Mutating a nanobody against a DUF736 protein

The target is a DUF736 domain-containing protein from Alphaproteobacteria, or possibly one domain of it. Its site spans several strands and loops, mixing aromatic side chains with charged ones.

Target sequence: MKIGTFTKTDDGTFTGRIATLNLTADLIFQPAGDKTNDKAPDFRVVSANTNAECGAGWHEMSRNNKPYISVKIDDPSFAYPIWAALTRDDSGELSLYWDRPKAKRNDPSDTADQGETL

Starting nanobody sequence: QVQLVESGGGVVQPGRSLRLSCAASGSSSYIIDMGWYRQAPGKQRELVASIFVPFGDTNYADSVKGRFTISRDNSKNTMYLQMNSLKPEDTAVYYCYADAYTASGSTGYSKDTYWGQGTQVTVSS

Predicted starting complex, target first:
């Protein structure tokens, strides 16, 4: 699911916007500078609106040899962090993609009759 | 955390088809890649097909291109491998896998590969 669109600037910064039904945020992915180890973030994620640091990003490569940035965004109002992938689509646009985290198998919430019957 | 359960393996004649299924479950994990590996007796486990989940891009081993199709049901956390025109050299145990991120605090993460139990596919006359 595409949740945002970004532009890369010459200094390696990405700027863009998340726009979903209930979430609108202007974000900046700032290069984090020299890494102290290989697991350190490559990017700091900052809200352009509040100037708050709200996440991190990492250069990654898919098993299909496609480069992407793995992005984690978090806020106290979220039940879970947002994990997303920033990648170029077929048009060359930088798009942020999200997919729902996987639920436990046989979770009672998967039975349709419990929460939907009135 | 991610649990994977394969099904759909069996014994078939050359030229026939099988469809493998892989059901994914688990606590809050972001699956980034899913796919299939296979291992024939006395050989190393090899990649058969994969999906990059966020964008839906697929990848296939050369030995299965045009015969196998990987797909994912977005609504059911289930991945499929349609195997057409099966050959004796396709005989192997087929494992589904998933690469997933699990958050650890506000700045931490774990990225792990999870494997199913395997399902036997045998192609013999």
């Amino acid at each position: 699911m595409k949740i945002g669109t970004f532009t890369k600037t010459d200094d390696g910064t990405f700027t863009g916007r998340i726009a979903t039904l209930n979430l609108t945020a202007d974000l900046i992915f700032q290069p984090a500078g020299d890494k102290t180890n290989d697991k350190a973030p490559d990017f700091r994620v900052v809200s352009a609106n509040t100037n708050a640091e709200c996440g991190a990003g990492w250069h990654e490569m898919s098993r299909n040899n496609k480069p992407y940035i793995s992005v984690k965004i978090d806020d106290p109002s979220f039940a879970y962090p947002i994990w997303a992938a920033l990648t170029r689509d077929d048009s060359g646009e930088l798009s942020l993609y999200w997919d729902r985290p996987k639920a436990k198998r046989n979770d009672p919430s998967d039975t349709a009759d419990q929460g939907e019957t009135l | 955390q991610v649990q994977l359960v394969e099904s759909g393996g069996g014994v078939v004649q050359p030229g026939r088809s099988l469809r493998l299924s892989c059901a994914a479950s688990g606590s809050s994990s972001y699956i980034i890649d899913m796919g299939w590996y296979r291992q024939a007796p006395g050989k190393q486990r090899e990649l058969v097909a994969s999906i990059f989940v966020p964008f839906g891009d697929t990848n296939y081993a050369d030995s299965v291109k045009g015969r196998f199709t990987i797909s994912r049901d977005n609504s059911k956390n289930t991945m499929y491998l349609q195997m057409n025109s099966l050959k004796p050299e396709d005989t192997a145990v087929y494992y589904c896998y998933a690469d997933a991120y699990t958050a650890s605090g506000s700045t931490g993460y774990s990225k792990d590969t999870y494997w199913g139990q395997g399902t036997q596919v045998t192609v013999s006359s």

All structures and effects described here come from computer prediction, not measurement. Residues are numbered sequentially along each chain, not by an antibody scheme. Every mutation is in the binder, and each design is built from and compared with the template, the best design so far.

Design 1. Problem: Isoleucine 32 to leucine changes a CDR1 residue resting on target Tyr68, and threonine 113 to aspartate changes a CDR3 residue hydrogen-bonded to target Arg63. What is the expected effect? Solution: Binding is expected to weaken, so the template stays. No reliable pose emerges to show which mutation is responsible.

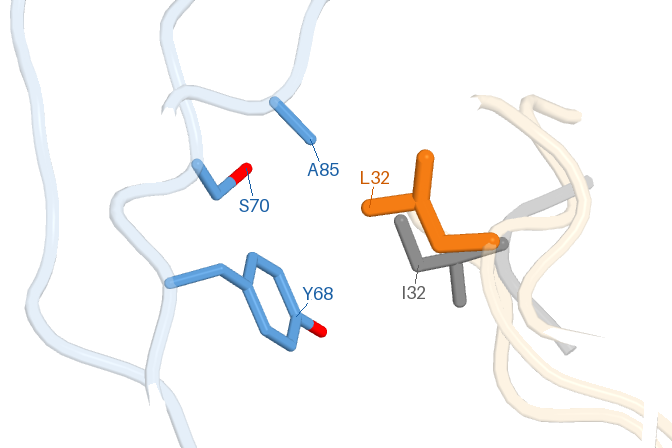
Isoleucine 32 to leucine, with the old side chain gray, the new one orange, and target Tyr68, Ser70 and Ala85 blue. Only one of the repeated predictions is pictured each time, with dashes for its possible hydrogen bonds; the text follows the consensus of the predictions, so the two can differ.

Design 2. Problem: Tyrosine 30 to serine replaces a CDR1 ring lying against target Trp83 and Asp99, while tyrosine 97 to tryptophan enlarges a CDR3 ring against target Arg63. Should this bind worse than the template? Solution: Yes, it is predicted to, and both are dropped. The binder's placement is too uncertain to supply a reason.

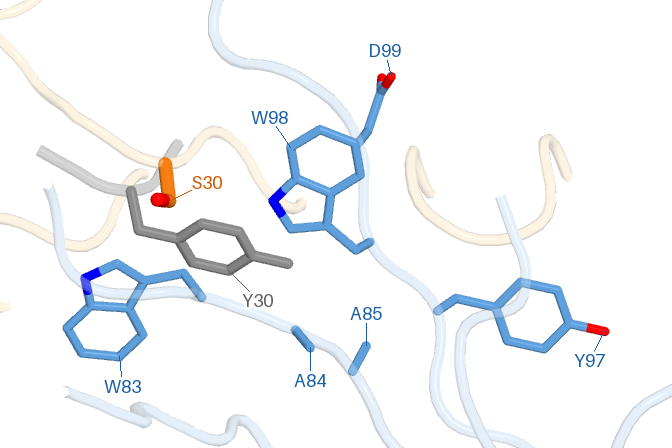
Tyrosine 30 to serine, with target Trp83, Ala85 and Asp99.

Design 3. Problem: Lysine 111 to glutamine changes a CDR3 residue salt-bridged to target Glu60. Is this harmful or helpful? Solution: Harmful, according to the prediction, so lysine stays. There is no dependable pose, but neutral glutamine cannot form a salt bridge, making the lost charge a likely cause.

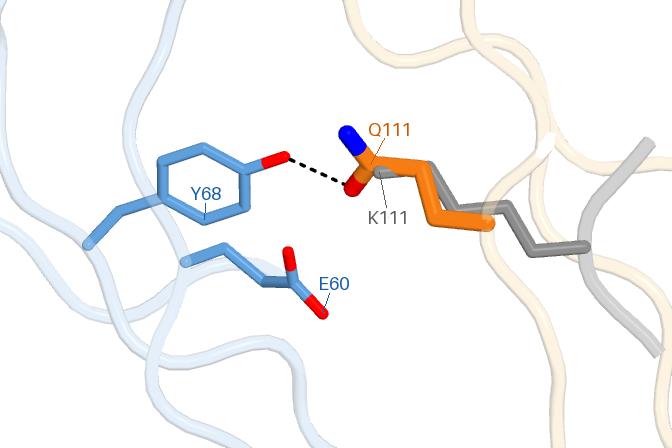
Lysine 111 to glutamine, with target Glu60 and Tyr68.

Design 4. Problem: In CDR1, glycine 26 to tryptophan accompanies aspartate 33 to tyrosine. The glycine grazes target Ala103 and Lys104, and the aspartate grazes target Ser62 and Arg63. How is binding affected? Solution: Very negatively in the prediction, and neither is kept. Either large ring might crowd the interface, though no trustworthy pose is available to check.

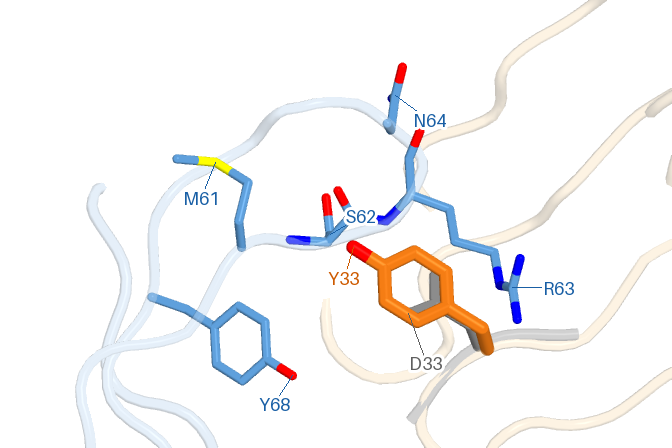
Aspartate 33 to tyrosine, laid onto the template's pose, with target Ser62, Arg63 and Asn64.

Design 5. Problem: Valine 53 to isoleucine and phenylalanine 55 to asparagine in CDR2 join glycine 108 to tyrosine in CDR3. The valine touches target Asp99, the phenylalanine touches target Lys66, Asp89 and Tyr97, and the glycine has no lasting partner. What effect is expected? Solution: Binding is expected to strengthen, and this becomes the template. Binder Ile53 keeps target Asp99, binder Asn55 keeps target Tyr97, and binder Tyr108 lies across target Lys39, Ala40 and Pro41. Binder Pro54 gains a hydrogen bond to target Met1, backbone to backbone, and binder Arg72 is no longer near the like charge of target Lys102. The ring's new grip on a target loop plausibly helps, but its share cannot be separated.

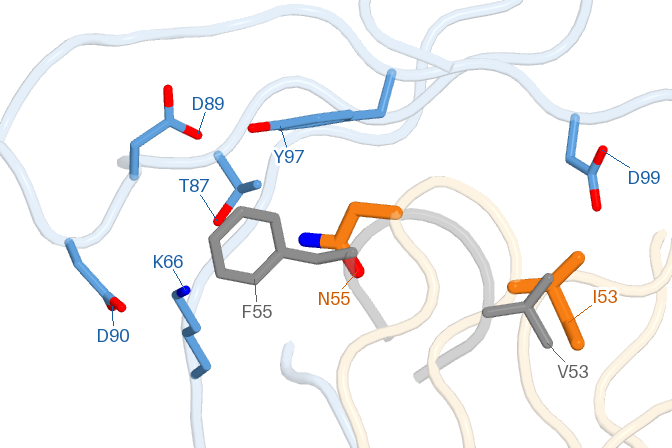
Phenylalanine 55 to asparagine and valine 53 to isoleucine, with target Lys66, Asp89, Tyr97 and Asp99.

Design 6. Problem: Asparagine 55 to phenylalanine restores a ring beside target Tyr97. Tyrosine 101 to phenylalanine alters a CDR3 residue that touches target Ser70 and Trp83 and hydrogen-bonds to the serine. Should binding be worse? Solution: Yes, it is computed to be worse, and the template stands. Both rings still meet the target, but the hydrogen bonds to target Ser70 and Met1 disappear. Either loss could matter.

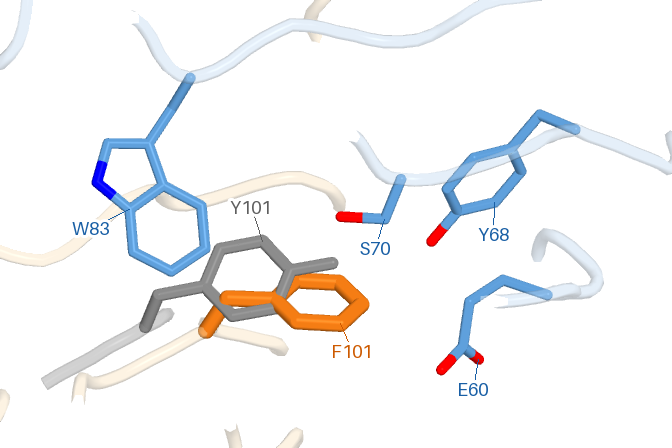
Tyrosine 101 to phenylalanine, with target Glu60, Tyr68, Ser70 and Trp83.

Design 7. Problem: Serine 27 to arginine changes a CDR1 contact with target Asp110, and tyrosine 97 to arginine changes one with target Arg63. Does the pair hurt or help? Solution: It hurts predicted binding and is discarded. Binder Arg27 only brushes target Lys104, while binder Arg97 puts a positive charge against target Arg63, which loses its hydrogen bond with binder Tyr37. Repulsion is a reasonable suspect.

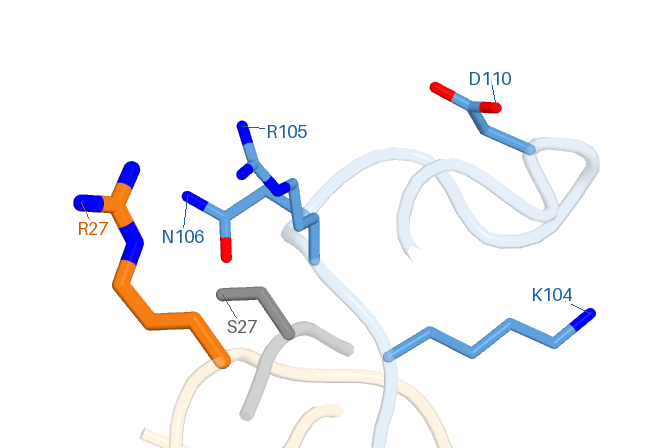
Serine 27 to arginine, with target Lys104, Arg105 and Asp110.

Design 8. Problem: Proline 54 to phenylalanine replaces a residue that sits on target Ala85 and Tyr97 and shares a backbone hydrogen bond with target Met1. How does binding respond? Solution: Hardly at all in the prediction, so proline stays. The ring adds target Trp83, Ala84 and Trp98 as partners, but the backbone bond goes, as does the packing of binder Ile32 on target Tyr68. Gains and losses may cancel.

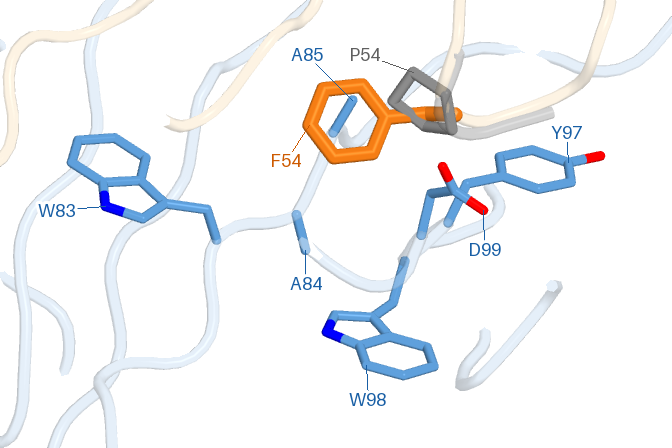
Proline 54 to phenylalanine, with target Trp83, Ala84, Ala85, Tyr97 and Trp98.

Design 9. Problem: Serine 29 to aspartate, threonine 107 to glycine and aspartate 112 to tyrosine come together. The serine skims target Pro101 and Lys102, the threonine skims target Pro41 and Trp58, and the original aspartate has no regular partner. What is the expected effect? Solution: Essentially none is expected, and the template is unchanged. None of the new residues engages the target firmly, which may explain the indifference.

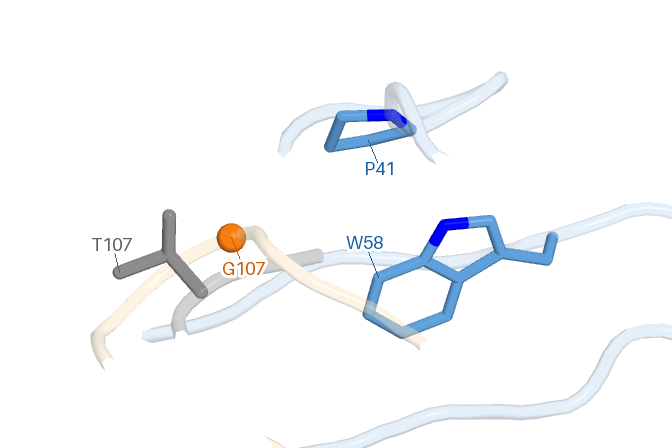
Threonine 107 to glycine, with target Pro41 and Trp58.

Design 10. Problem: Aspartate 33 to glutamate lengthens an acidic side chain that now rests on target Arg63. Should this bind worse than the template? Solution: No, it is predicted to bind better and becomes the template. Binder Glu33 touches target Ser62 and Arg63 and hydrogen-bonds to the arginine's backbone, while binder Tyr101 gains packing on target Glu60. The extra methylene probably lets the carboxylate reach that backbone while keeping a negative charge near the arginine.

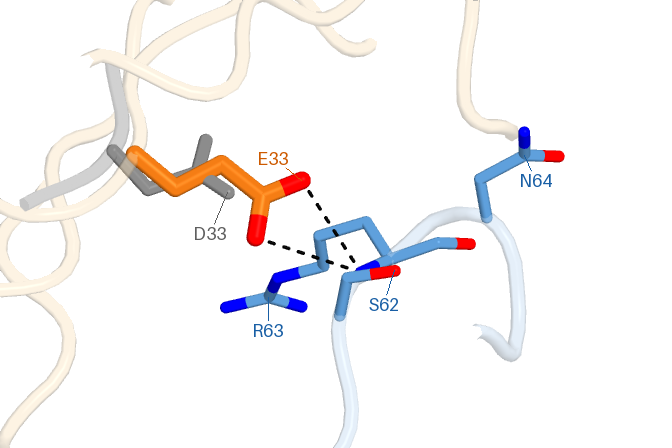
Aspartate 33 to glutamate, with target Ser62, Arg63 and Asn64.

Design 11. Problem: Serine 28 to aspartate, at a position without stable contacts, joins tyrosine 101 to phenylalanine and lysine 111 to alanine. The tyrosine hydrogen-bonds to target Glu60 and Ser70 and touches Trp83; the lysine bonds to target Glu60 and Tyr68. Harmful or helpful? Solution: Very harmful, as modelled, and all are dropped. The binder shifts, its Phe101 retains only target Trp83, and its Ala111 scarcely reaches target Glu60. Stripping that glutamate of both polar partners is the likely cost.

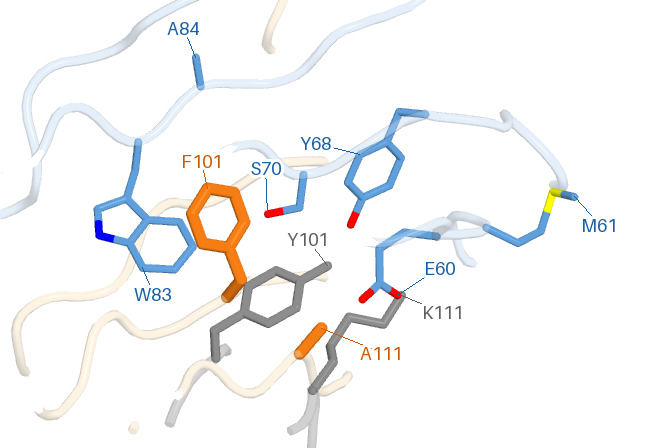
Tyrosine 101 to phenylalanine and lysine 111 to alanine, with target Glu60, Tyr68, Ser70 and Trp83.

Design 12. Problem: Serine 28 to isoleucine changes the same unengaged position, and lysine 111 to leucine replaces the partner of target Glu60 and Tyr68. How is binding affected? Solution: Negatively, by prediction, so the template holds. In a shifted pose, binder Ile28 meets target Tyr80 and Arg105, but binder Leu111 hardly touches the lysine's partners. As with glutamine and alanine, the missing positive charge may be responsible.

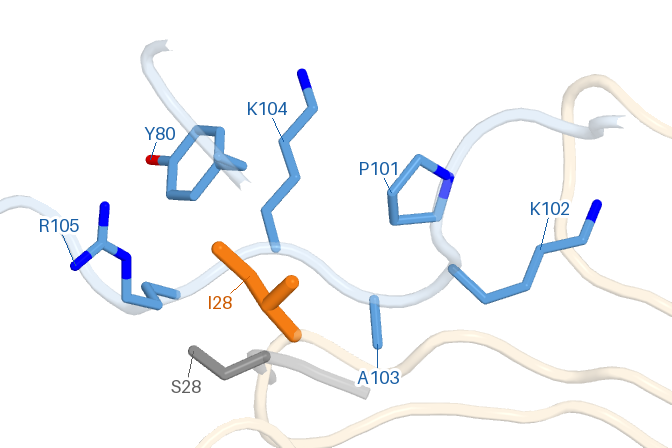
Serine 28 to isoleucine, with the old binder laid onto the new pose and target Tyr80, Lys104 and Arg105 shown.

Design 13. Problem: Isoleucine 32 to valine trims a contact with target Tyr68, and threonine 107 to glycine removes a side chain that grazes target Pro41 and Trp58. What effect is expected? Solution: Binding is expected to improve, and this becomes the template. Binder Val32 still rests on target Tyr68, and binder Gly107 has no consistent partner. The contacts do not explain the gain.

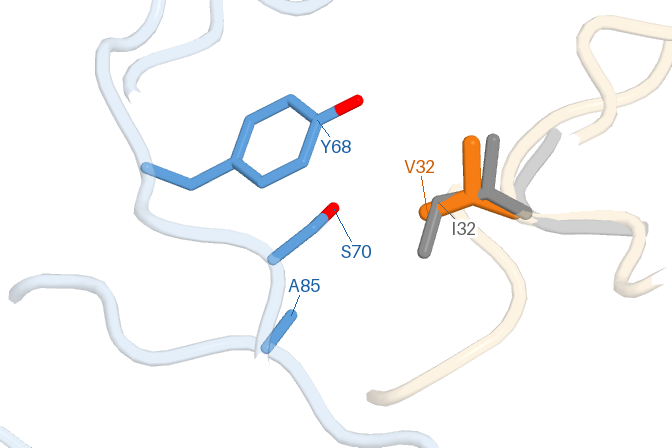
Isoleucine 32 to valine, with target Tyr68, Ser70 and Ala85.

Design 14. Problem: Serine 29 to glutamate changes a residue with no stable contact, and tyrosine 97 to arginine replaces the ring on target Arg63. Should binding be worse? Solution: Yes, the prediction is worse, and neither is kept. Binder Glu29 reaches target Trp83, but binder Arg97 again sits against target Arg63, reinforcing the suspicion of charge repulsion.

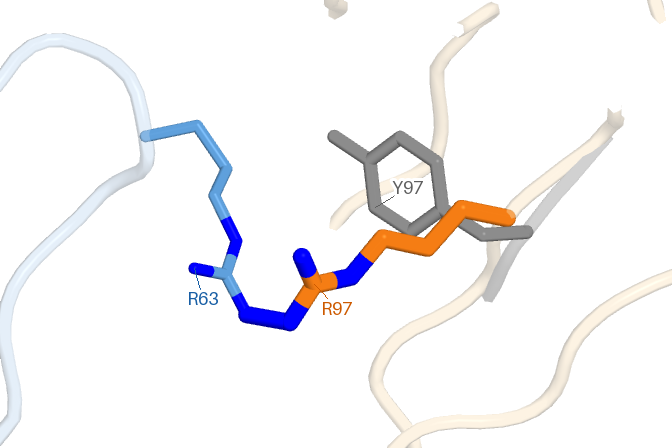
Tyrosine 97 to arginine, with target Arg63.

Design 15. Problem: Tyrosine 30 to asparagine, proline 54 to glutamate and tyrosine 101 to phenylalanine are combined. On the target, the first original residue touches Trp83, the second Ala85 and Tyr97, and the third Glu60, Ser70 and Trp83. Do they hurt or help? Solution: They hurt predicted binding greatly and are discarded. Binder Asn30 still meets target Trp83, and binder Glu54 makes a backbone bond to target Met1. However, binder Phe101 lacks the hydrogen bonds to target Glu60 and Ser70, and binder Tyr109 loses its bond to target Lys72. The missing hydroxyl at position 101 probably contributes, though it is never tested alone.

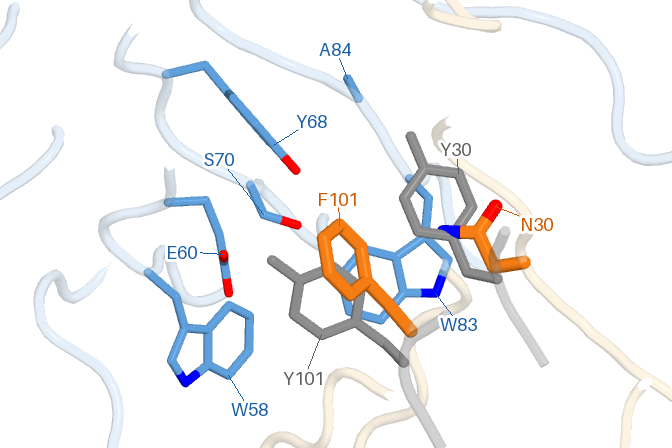
Tyrosine 101 to phenylalanine and tyrosine 30 to asparagine, with target Glu60, Tyr68, Ser70 and Trp83.

Design 16. Problem: Isoleucine 53 to valine shortens a side chain lying against target Asp99. How does binding change? Solution: Predicted binding is about the same, and isoleucine stays. Valine only brushes the aspartate, suggesting that this contact matters little and that the gain in design 5 comes from its other mutations.

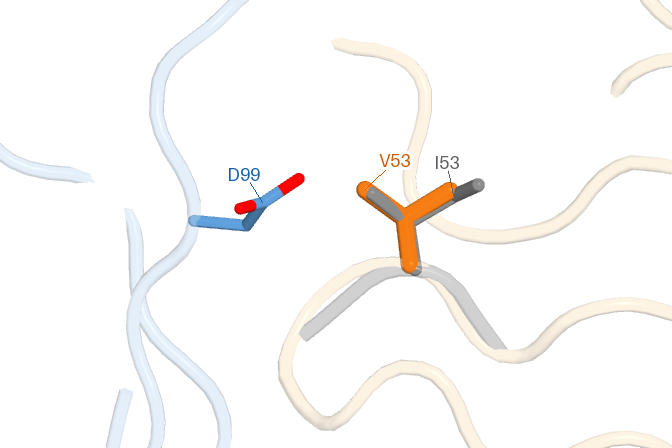
Isoleucine 53 to valine, with target Asp99.

Design 17. Problem: Tyrosine 30 to isoleucine changes a contact with target Trp83, and asparagine 55 to serine changes one with target Tyr97. What is the expected effect? Solution: Binding is expected to diminish, so the template remains. Both contacts survive and binder Ile30 adds target Pro101, but binder Glu33 loses its packing on target Ser62. A ring may suit target Trp83 better than serine, asparagine or isoleucine does, although none of these is tested alone.

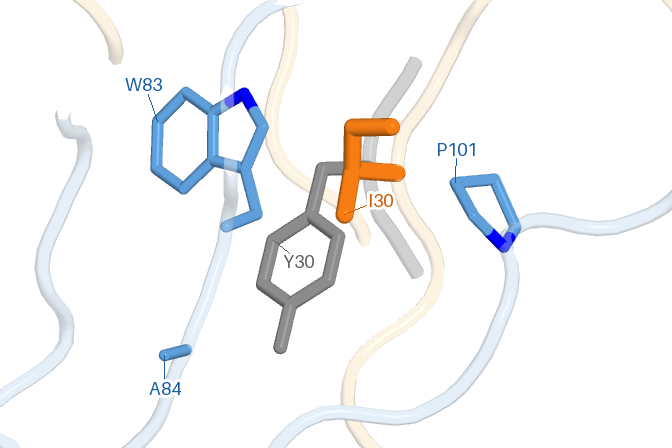
Tyrosine 30 to isoleucine, with target Trp83, Ala84 and Pro101.

Design 18. Problem: Isoleucine 53 to leucine moves the branch point of the side chain touching target Asp99. Should this bind worse? Solution: No, it is predicted to bind about as well, and the template stays. Leucine, like valine, makes only glancing contact with the aspartate, so the position seems tolerant of similar aliphatic shapes.

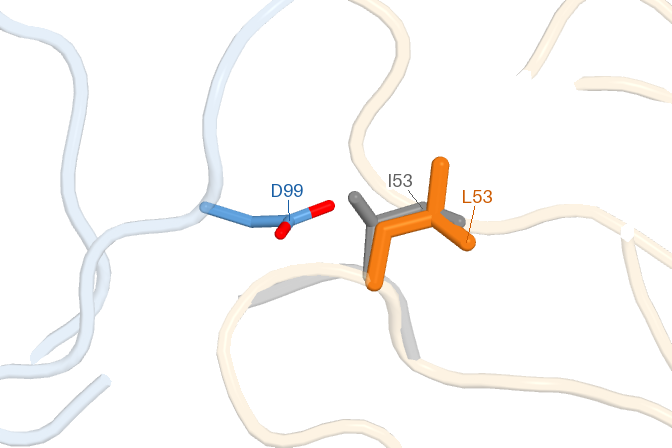
Isoleucine 53 to leucine, with target Asp99.

Design 13 is the best overall, with a confidently modelled interface and far better predicted binding than the start. It carries forward Val32, Glu33, Ile53, Asn55, Gly107 and Tyr108.

Final nanobody sequence: QVQLVESGGGVVQPGRSLRLSCAASGSSSYIVEMGWYRQAPGKQRELVASIFIPNGDTNYADSVKGRFTISRDNSKNTMYLQMNSLKPEDTAVYYCYADAYTASGSGYYSKDTYWGQGTQVTVSS

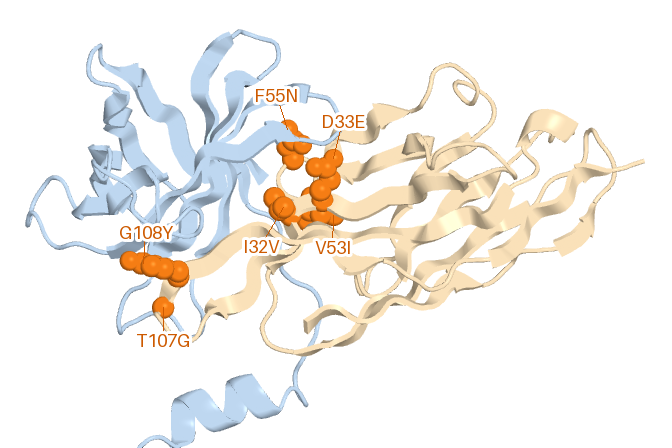
The final complex, with the target pale blue, the binder pale orange and side chains that differ from the start as orange spheres.

The predictions favor a binder that complements two target charges. Target Arg63 is met by acidic and hydroxyl-bearing side chains, namely binder Glu33, Asp99, Tyr37, Tyr97 and Thr113, with glutamate preferred to aspartate at position 33. Target Glu60 is met by the positive charge of binder Lys111 and the hydroxyl of binder Tyr101, which also reaches target Ser70. Around these, the favored design sets its Tyr30, Tyr101 and Tyr109 against target Trp83, its compact Val32 against target Tyr68, and its Tyr108 across target Lys39 to Pro41. Binder position 53 accepts valine, isoleucine or leucine. The predictions argue against losing the charge at binder position 111 and, on the weaker evidence of combined mutations, against arginine at 97, phenylalanine at 101, a nonaromatic residue at 30, and bulky rings at 26 and 33 together.